Client: The target is ribosome maturation factor RimP from Ignavibacteriota.

Target sequence: MKLTLPDHIVEYLQKLCKENEVHLLEAVLRGSPQKMLLEVFIDSETGIVHSNCKNIGKSLNDLSETDEFLSKVSQIEVSSPGADQPLRFPWQYSKHIGRVLECNLKNKIKIQGKLISADAESITLALKPSKSPKITTEQSANEMTVPFSDIVSSKVVISFV

Starting binder sequence: MKKIIFRLNGKPYSYAFPKEKIEKDEDGNEYIKPIYYFVEYDEDGKKKEYIFDTEEELDKFLN

A model of the two together, with the target as the first chain:
Amino acid sequence: MKLTLPDHIVEYLQKLCKENEVHLLEAVLRGSPQKMLLEVFIDSETGIVHSNCKNIGKSLNDLSETDEFLSKVSQIEVSSPGADQPLRFPWQYSKHIGRVLECNLKNKIKIQGKLISADAESITLALKPSKSPKITTEQSANEMTVPFSDIVSSKVVISFV
Amino acid sequence: MKKIIFRLNGKPYSYAFPKEKIEKDEDGNEYIKPIYYFVEYDEDGKKKEYIFDTEEELDKFLN
């Protein structure tokens, strides 16, 4: 079942994101005509914080009170990528320094590591330690520098530790 | 009111603007008071609600 987001809603979301200094990555309708879910994906170079979400949410709520299409939407979900969408642009990486990424590389190679650094051309990961538990050692992480050109897709691995 | 959910680093949050609460004045008359709330989920998935009487209080909490 295919639902189409009206152009005026896309334009509104683009304007709203620009006013809030965030990037609109994608907007998608899902569900059924009786129970539509609008998914909006946003991101910024410094990261999405609660004040961004509050301001965007207020504007979306106000629009939904006057717009005939949005009044029919049952739920709006706004997400930053990492859990729901792969990272797509180099500028999205630096805010994730210190987090674990899962990267699919060329030739079906998959790696997982802690993001140490990111610049315009590449990222550096501290690869996951081997499975041997041991005393705290100075064993340097196997660090790997990966150019963006070798990355097919990547995402933040969500963990609550 | 539209239900709007935000996901930051995979964790869901919601904000209500305004949520209506029925209160009584000193004479017992009912009136609708807007309240503001912020919802987060703990590591067990349980909902935690934070309720504020003003938007300014919510803004201060979020900062």

Consultant: Every structure and binding outcome here is a computed prediction, not a laboratory measurement.

Client: What's the binding verdict on the binder edits Ile4Thr and Leu58Gln?

Consultant: Unfavorable: weaker predicted binding, so the starting design remains the current lead. Binder Ile4, in the first strand, rests against target Leu60, Asn61 and Ile76, while Leu58, in the binder's helix, meets target Lys54. The edited binder has no reliable placement. Making both side chains polar probably sacrifices hydrophobic contact, though their effects can't be separated.

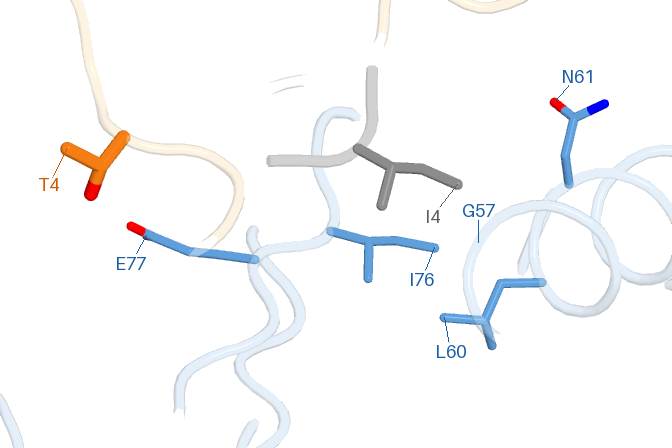
Ile4Thr laid onto the earlier pose near target Leu60, Asn61 and Ile76, with the old side chain gray, the new one orange and target residues blue. Dashes in these pictures mark polar contacts in a single prediction; the text goes by what most predictions agree on, which may be fewer bonds.

Client: Would Leu8Ile, Tyr13Phe and Phe38Tyr hurt how this binder sticks?

Consultant: No, the prediction shows no real effect, and the current lead stays. In the binder's first strand, Ile8 keeps leucine's contacts with target Ile48 and Cys53 and adds Ser79 and Ser80. Second-strand Phe13 retains target His50 and gains Cys53, while third-strand position 38 touches His50 with either ring. These conservative swaps add contacts without an evident net benefit.

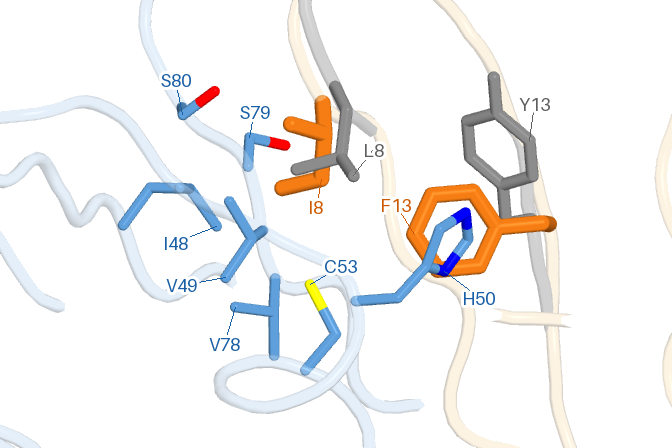
Leu8Ile and Tyr13Phe beside target Ile48, His50, Cys53, Ser79 and Ser80.

Client: Is the design with Tyr13Phe and Ser14Gly worse at binding than the current lead?

Consultant: No, it is predicted to be better, and both edits carry forward. Binder Tyr13 touches target His50, whereas Phe13 lies against His50, Cys53 and Lys54. Dropping the hydroxyl may let the ring settle closer to that target helix. Neighboring position 14 makes no lasting target contact either way, but glycine could alter the strand's shape, so the credit belongs to the pair.

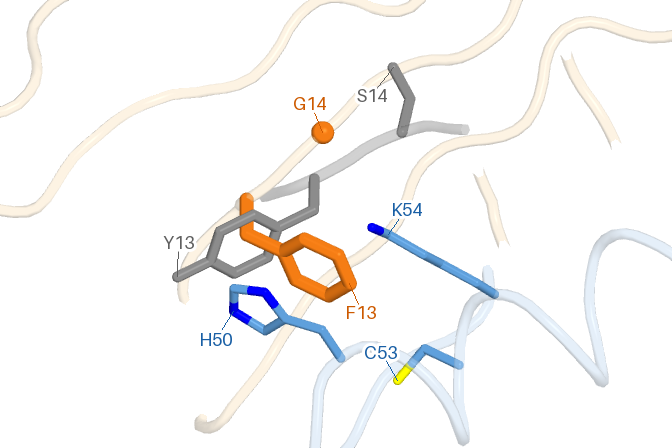
Tyr13Phe and Ser14Gly with target His50, Cys53 and Lys54.

Client: Do Asn9Ser and Glu55Asp give the target a stronger partner?

Consultant: No, a weaker one by prediction, so neither is kept. In the current lead, the backbone of binder loop residue Asn9 hydrogen-bonds to target Ser80. Glu55, in the binder's helix, hydrogen-bonds to target Asn61, close to the acidic Asp62 and Glu65. Shorter side chains might disturb the loop or fall short of Asn61, but the new arrangement is too uncertain to tell.

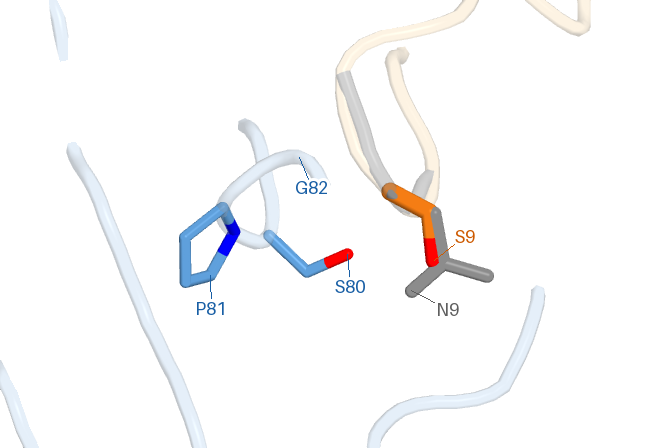
Asn9Ser near target Ser80, Pro81 and Gly82.

Client: Assume Met1Tyr and Arg7Gln are introduced. Is binding predicted to drop?

Consultant: Yes, it is predicted to drop, and the current lead stands. Met1, at the binder's tip, touches target Asn61. First-strand Arg7 forms a salt bridge with target Glu77 and pairs its backbone with Val78 and Ser80. Glutamine lacks the charge for that bridge, but without a dependable model of the complex, the cause stays open.

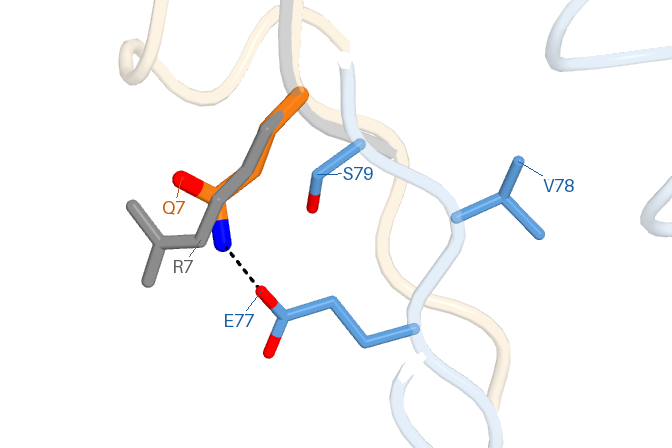
Arg7Gln beside target Glu77, Val78 and Ser79.

Client: Give a verdict on Lys2Asp with Leu8Trp: tighter, looser or the same?

Consultant: Far looser in the prediction, so both are dropped. Binder Lys2, in the opening loop, hydrogen-bonds to the backbone of target Leu70, Ser71 and Val73, and binder Leu8 nestles against target Ile48, Val49 and His50. This design finds no convincing position. Aspartate cannot donate those bonds as lysine does, and tryptophan may be too bulky.

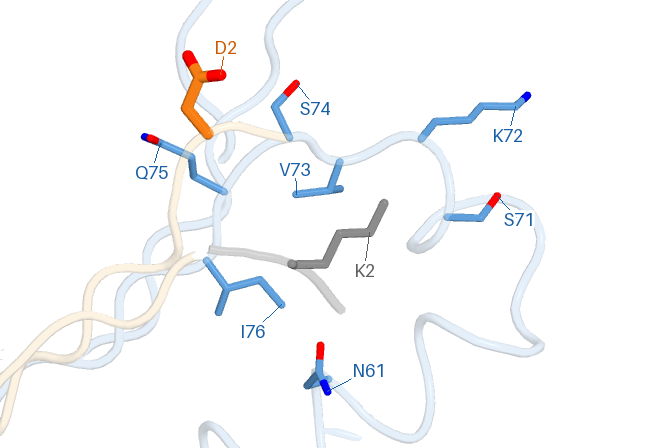
Lys2Asp laid onto the earlier pose near target Asn61, Ser71, Val73 and Ile76.

Client: What's the verdict on Ile5Thr and Tyr15Glu?

Consultant: Favorable: stronger predicted binding, making this the current lead. Binder Thr5 keeps the first strand's backbone bonds to target Ile76 and Val78 but loses isoleucine's contact with Glu77. Second-strand position 15 has no persistent target contact before or after. Threonine suits strands and tolerates water exposure, which may help, but the contacts don't explain the gain.

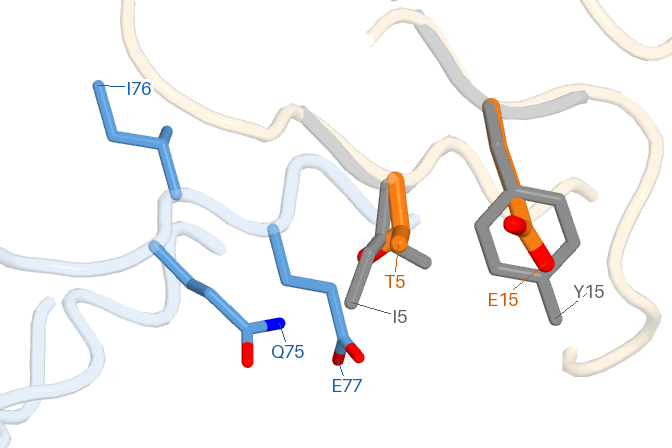
Ile5Thr and Tyr15Glu with target Gln75, Ile76 and Glu77.

Client: Would Met1Lys, Phe6Tyr and Leu8Asn hurt binding?

Consultant: Yes, they're predicted to hurt badly, and none is kept. Binder Lys1 adds salt bridges to target Asp62 and Glu65. First-strand Tyr6 keeps phenylalanine's contacts with target Cys53 and Lys54 and adds Gly57 and Val78. Binder Asn8 loses target Val49 but hydrogen-bonds to Ile48 and Ser80. Burying polar groups may cost more than these new bonds repay.

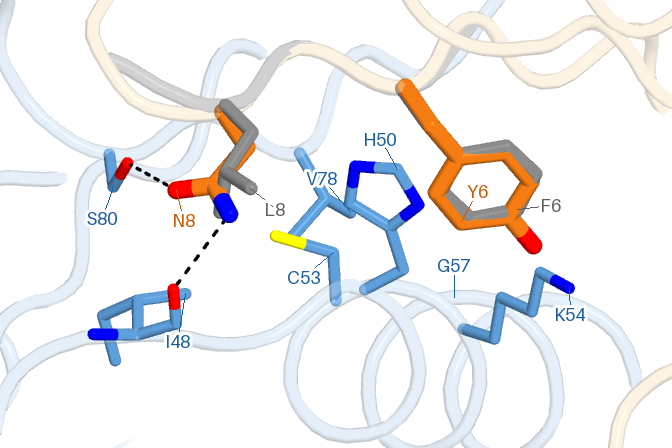
Leu8Asn and Phe6Tyr among target Ile48, His50, Cys53, Val78 and Ser80.

Client: Is the design with Arg7Asp and Leu8Tyr worse than the current lead?

Consultant: Yes, its computed binding is far worse, so it is set aside. Binder Asp7 preserves the backbone pairing, but puts a negative charge beside target Glu77 where arginine offers a salt bridge. Binder Tyr8 trades target Val49 for Ser80, and binder Gly10 loses its backbone bond to Ser80. Repulsion and crowding are both plausible causes.

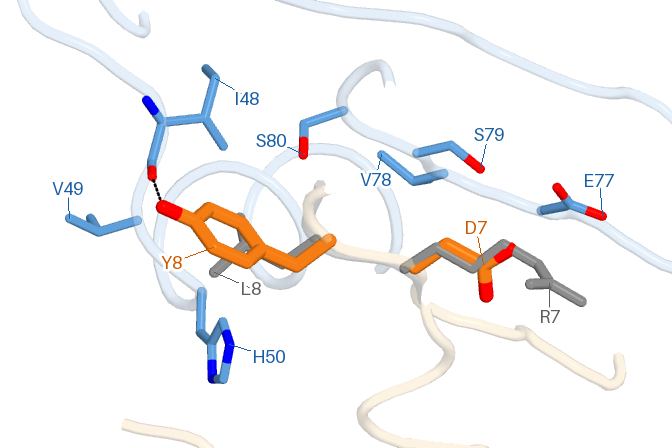
Arg7Asp and Leu8Tyr near target Ile48, His50, Glu77 and Ser80.

Client: Could Met1Leu and Asn9Thr give the target a stronger partner?

Consultant: No, a weaker one is expected, and the current lead holds. Binder Leu1 only grazes target Asn61, which methionine rests against. Binder Thr9 keeps a hydrogen bond to target Ser80 but loses the backbone-to-backbone link. Asparagine adopts turn shapes that branched threonine resists, which may matter in this loop.

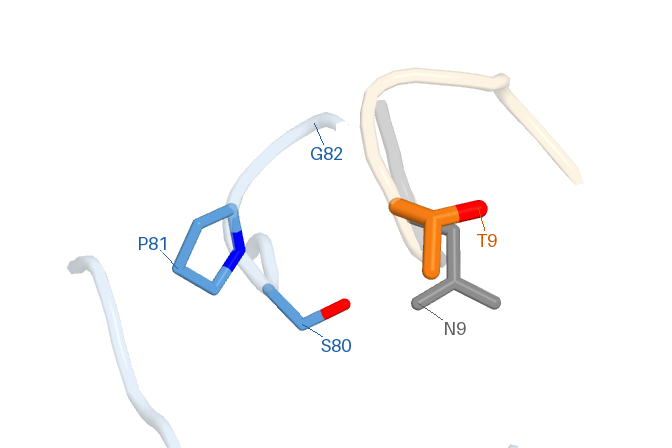
Asn9Thr beside target Ser80, Pro81 and Gly82.

Client: Assume Lys2Met, Lys3Leu and Leu8Ile go in. Does binding drop?

Consultant: No, it is predicted to stay level, and the edits aren't adopted. Binder Met2 loses lysine's hydrogen bonds and touches only target Ile76. Binder Leu3 still meets target Gln75 and Ile76, and Ile8 keeps leucine's contacts. New hydrogen bonds from binder Thr5 to target Gln75 and Glu77 may compensate, so Lys2 appears replaceable in this setting.

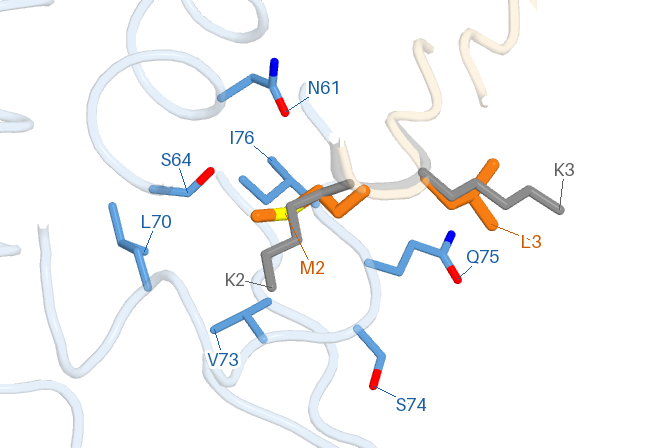
Lys2Met and Lys3Leu near target Asn61, Val73, Gln75 and Ile76.

Client: Tighter, looser or the same with Lys2Ser, Ile4His and Asn9Trp?

Consultant: Much looser, as modelled, so the current lead stays. The binder can't be placed with confidence. Serine is probably too short for Lys2's reach to target Ser71 and Val73. Histidine brings a polar ring where Ile4 meets target Gly57, Asn61 and Ile76, and tryptophan may distort the binder loop at target Ser80. Any of them could be responsible.

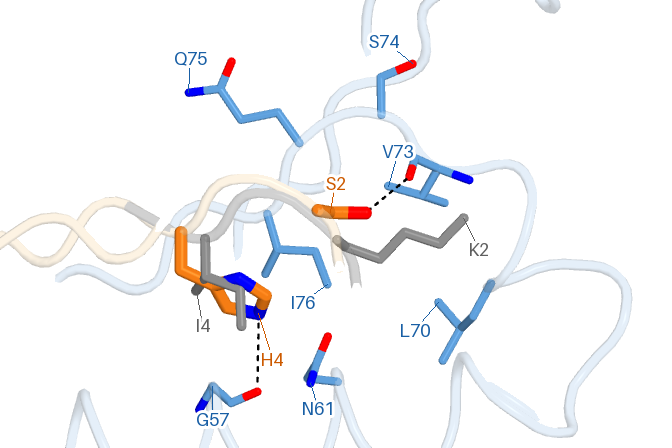
Lys2Ser and Ile4His with target Gly57, Asn61, Val73 and Ile76.

Client: What's the binding verdict on Lys3Val and Leu8His?

Consultant: Indifferent: no real predicted change, and neither carries forward. Like lysine, binder Val3 touches target Gln75 and pairs with Ile76. Binder His8 keeps leucine's contacts with target Ile48, Val49 and His50 and adds a hydrogen bond to Ile48's backbone. Some polarity seems acceptable here if the side chain still fits the site.

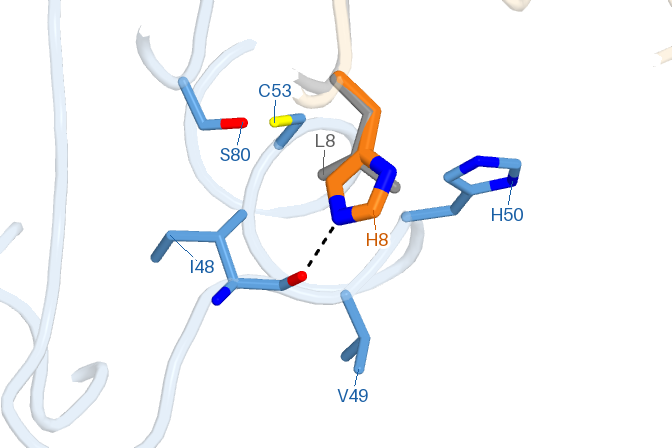
Leu8His against target Ile48, Val49 and His50.

Client: Would Thr5Ile and Phe13Tyr hurt how the binder sticks?

Consultant: Yes, they're predicted to hurt, so Thr5 and Phe13 stay. Binder Ile5 regains contact with target Glu77. Binder Tyr13 hydrogen-bonds to the backbone of target His50 but loses Lys54. This fits a preference for a plain ring against that helix, although the two reversions aren't separated.

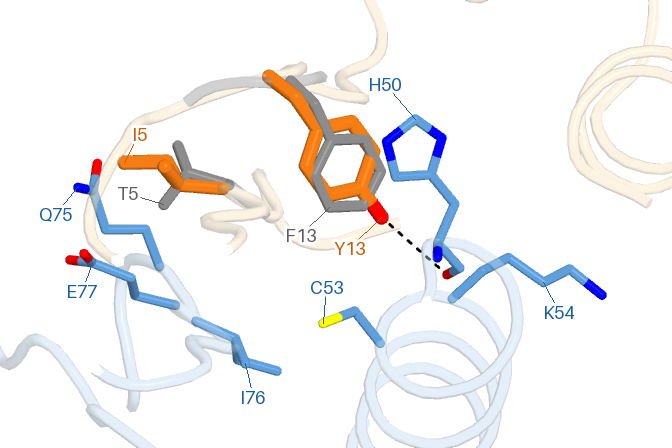
Thr5Ile and Phe13Tyr with target His50, Cys53, Lys54 and Glu77.

Client: Is the design with Met1Tyr and Glu55Lys worse at binding?

Consultant: Yes, it is predicted to be worse, leaving the current lead in place. Binder Tyr1 touches target Asn61, as methionine does. Binder Lys55 gives up glutamate's hydrogen bond to Asn61 for salt bridges with target Asp62 and Glu65. The charges look better matched, so the contacts don't readily explain the loss, though exposed salt bridges often contribute little.

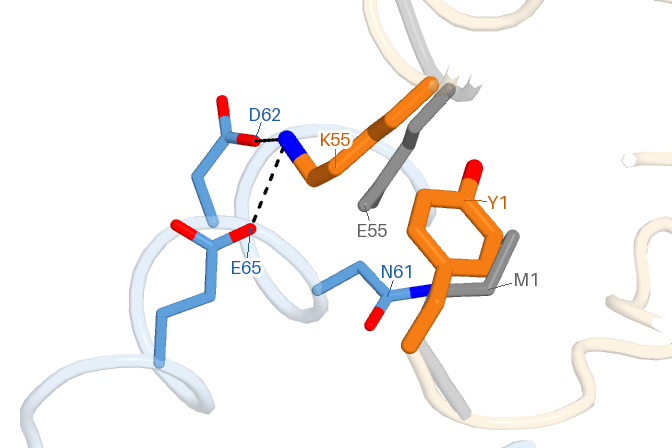
Glu55Lys and Met1Tyr near target Asn61, Asp62 and Glu65.

Client: Do Lys3Trp and Ile4Leu give the target a stronger partner?

Consultant: Yes, a stronger one by prediction, and it becomes the current lead. Binder Trp3 keeps the contacts with target Gln75 and Ile76 and adds a backbone bond to Ser74. Binder Leu4 loses target Gly57 but stays against Asn61 and Ile76, while Thr5 gains hydrogen bonds to target Gln75 and Glu77. Longer strand pairing may explain the gain, and either edit could promote it.

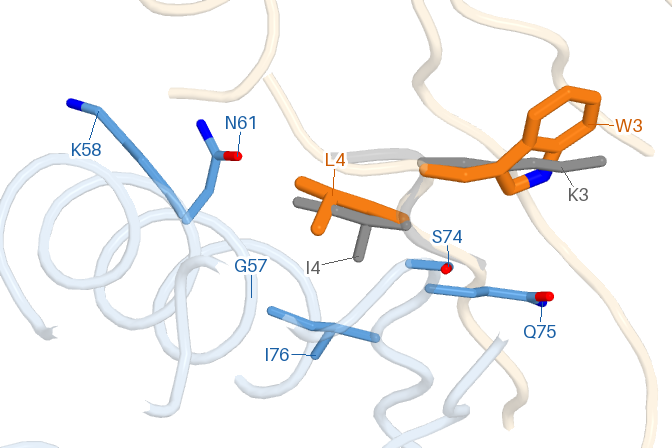
Ile4Leu and Lys3Trp beside target Asn61, Ser74, Gln75 and Ile76.

Client: Suppose Arg7His and Glu55Thr are introduced. Is binding predicted to drop?

Consultant: No, it is predicted to stay level, and the current lead is unchanged. Binder His7 loses the salt bridge but still lies against target Glu77 and Ser79, with its backbone pairing intact. Binder Thr55 loses both the bond to target Asn61 and the like-charge approach to Glu65. Either these interactions matter little or their changes offset each other.

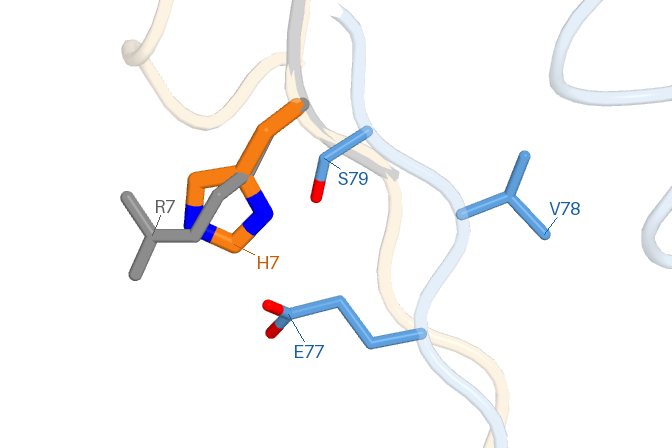
Arg7His beside target Glu77, Val78 and Ser79.

Client: Give a verdict on Leu8Ile, Phe38Tyr and Leu62Tyr: tighter, looser or the same?

Consultant: Tighter in the prediction, and all three carry forward. Binder Ile8 keeps leucine's contacts with target Ile48, Val49 and His50, and position 38 only brushes target Lys54 with either ring. In the binder's helix, Tyr62 stays against Lys54 and adds a hydrogen bond through its own backbone, while Asp59 gains a salt bridge to target Lys58. A better-seated helix is plausible, but no edit is isolated.

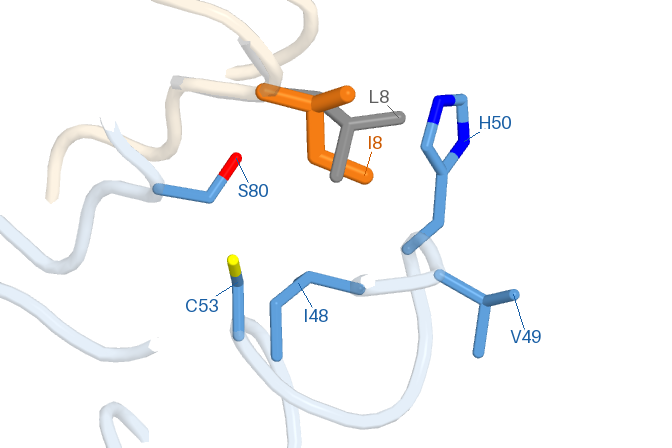
Leu8Ile among target Ile48, Val49, His50, Cys53 and Ser80.

Client: Which design is best overall?

Consultant: That last one, with far better predicted binding than the start. It carries Lys3Trp, Ile4Leu, Ile5Thr, Leu8Ile, Tyr13Phe, Ser14Gly, Tyr15Glu, Phe38Tyr and Leu62Tyr.

Final binder sequence: MKWLTFRINGKPFGEAFPKEKIEKDEDGNEYIKPIYYYVEYDEDGKKKEYIFDTEEELDKFYN

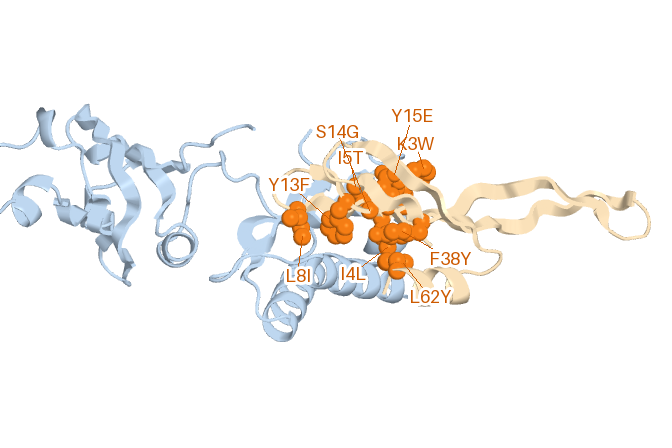
The whole final complex, with the target pale blue, the binder pale orange and side chains that differ from the start as orange spheres.

Client: What does this target want from a binder?

Consultant: The predictions favor a strand that pairs its backbone with the target's from Ser74 to Ser80, through binder positions 3, 5 and 7, followed by an Asn9–Gly10 loop at target Ser80. Along it they favor Trp3, Thr5 and medium-sized hydrophobic side chains at position 4, against target Ile76, and position 8, against target Ile48 through His50. Binder Lys2 reaches the target's backbone and Arg7 complements target Glu77, although Met2, His7 and His8 appear tolerated. Binder Phe6, Phe13 and Tyr62 supply aromatic cover for the target helix around Cys53 and Lys54.

Because the edits come in groups, the cautions are inferences. The predictions disfavor designs with aspartate at binder position 2 or 7, polar residues at 4, tryptophan, tyrosine or asparagine at 8, or replacements for Met1 or Asn9. They appear to favor continuous backbone pairing and a close side-chain fit over simply adding salt bridges.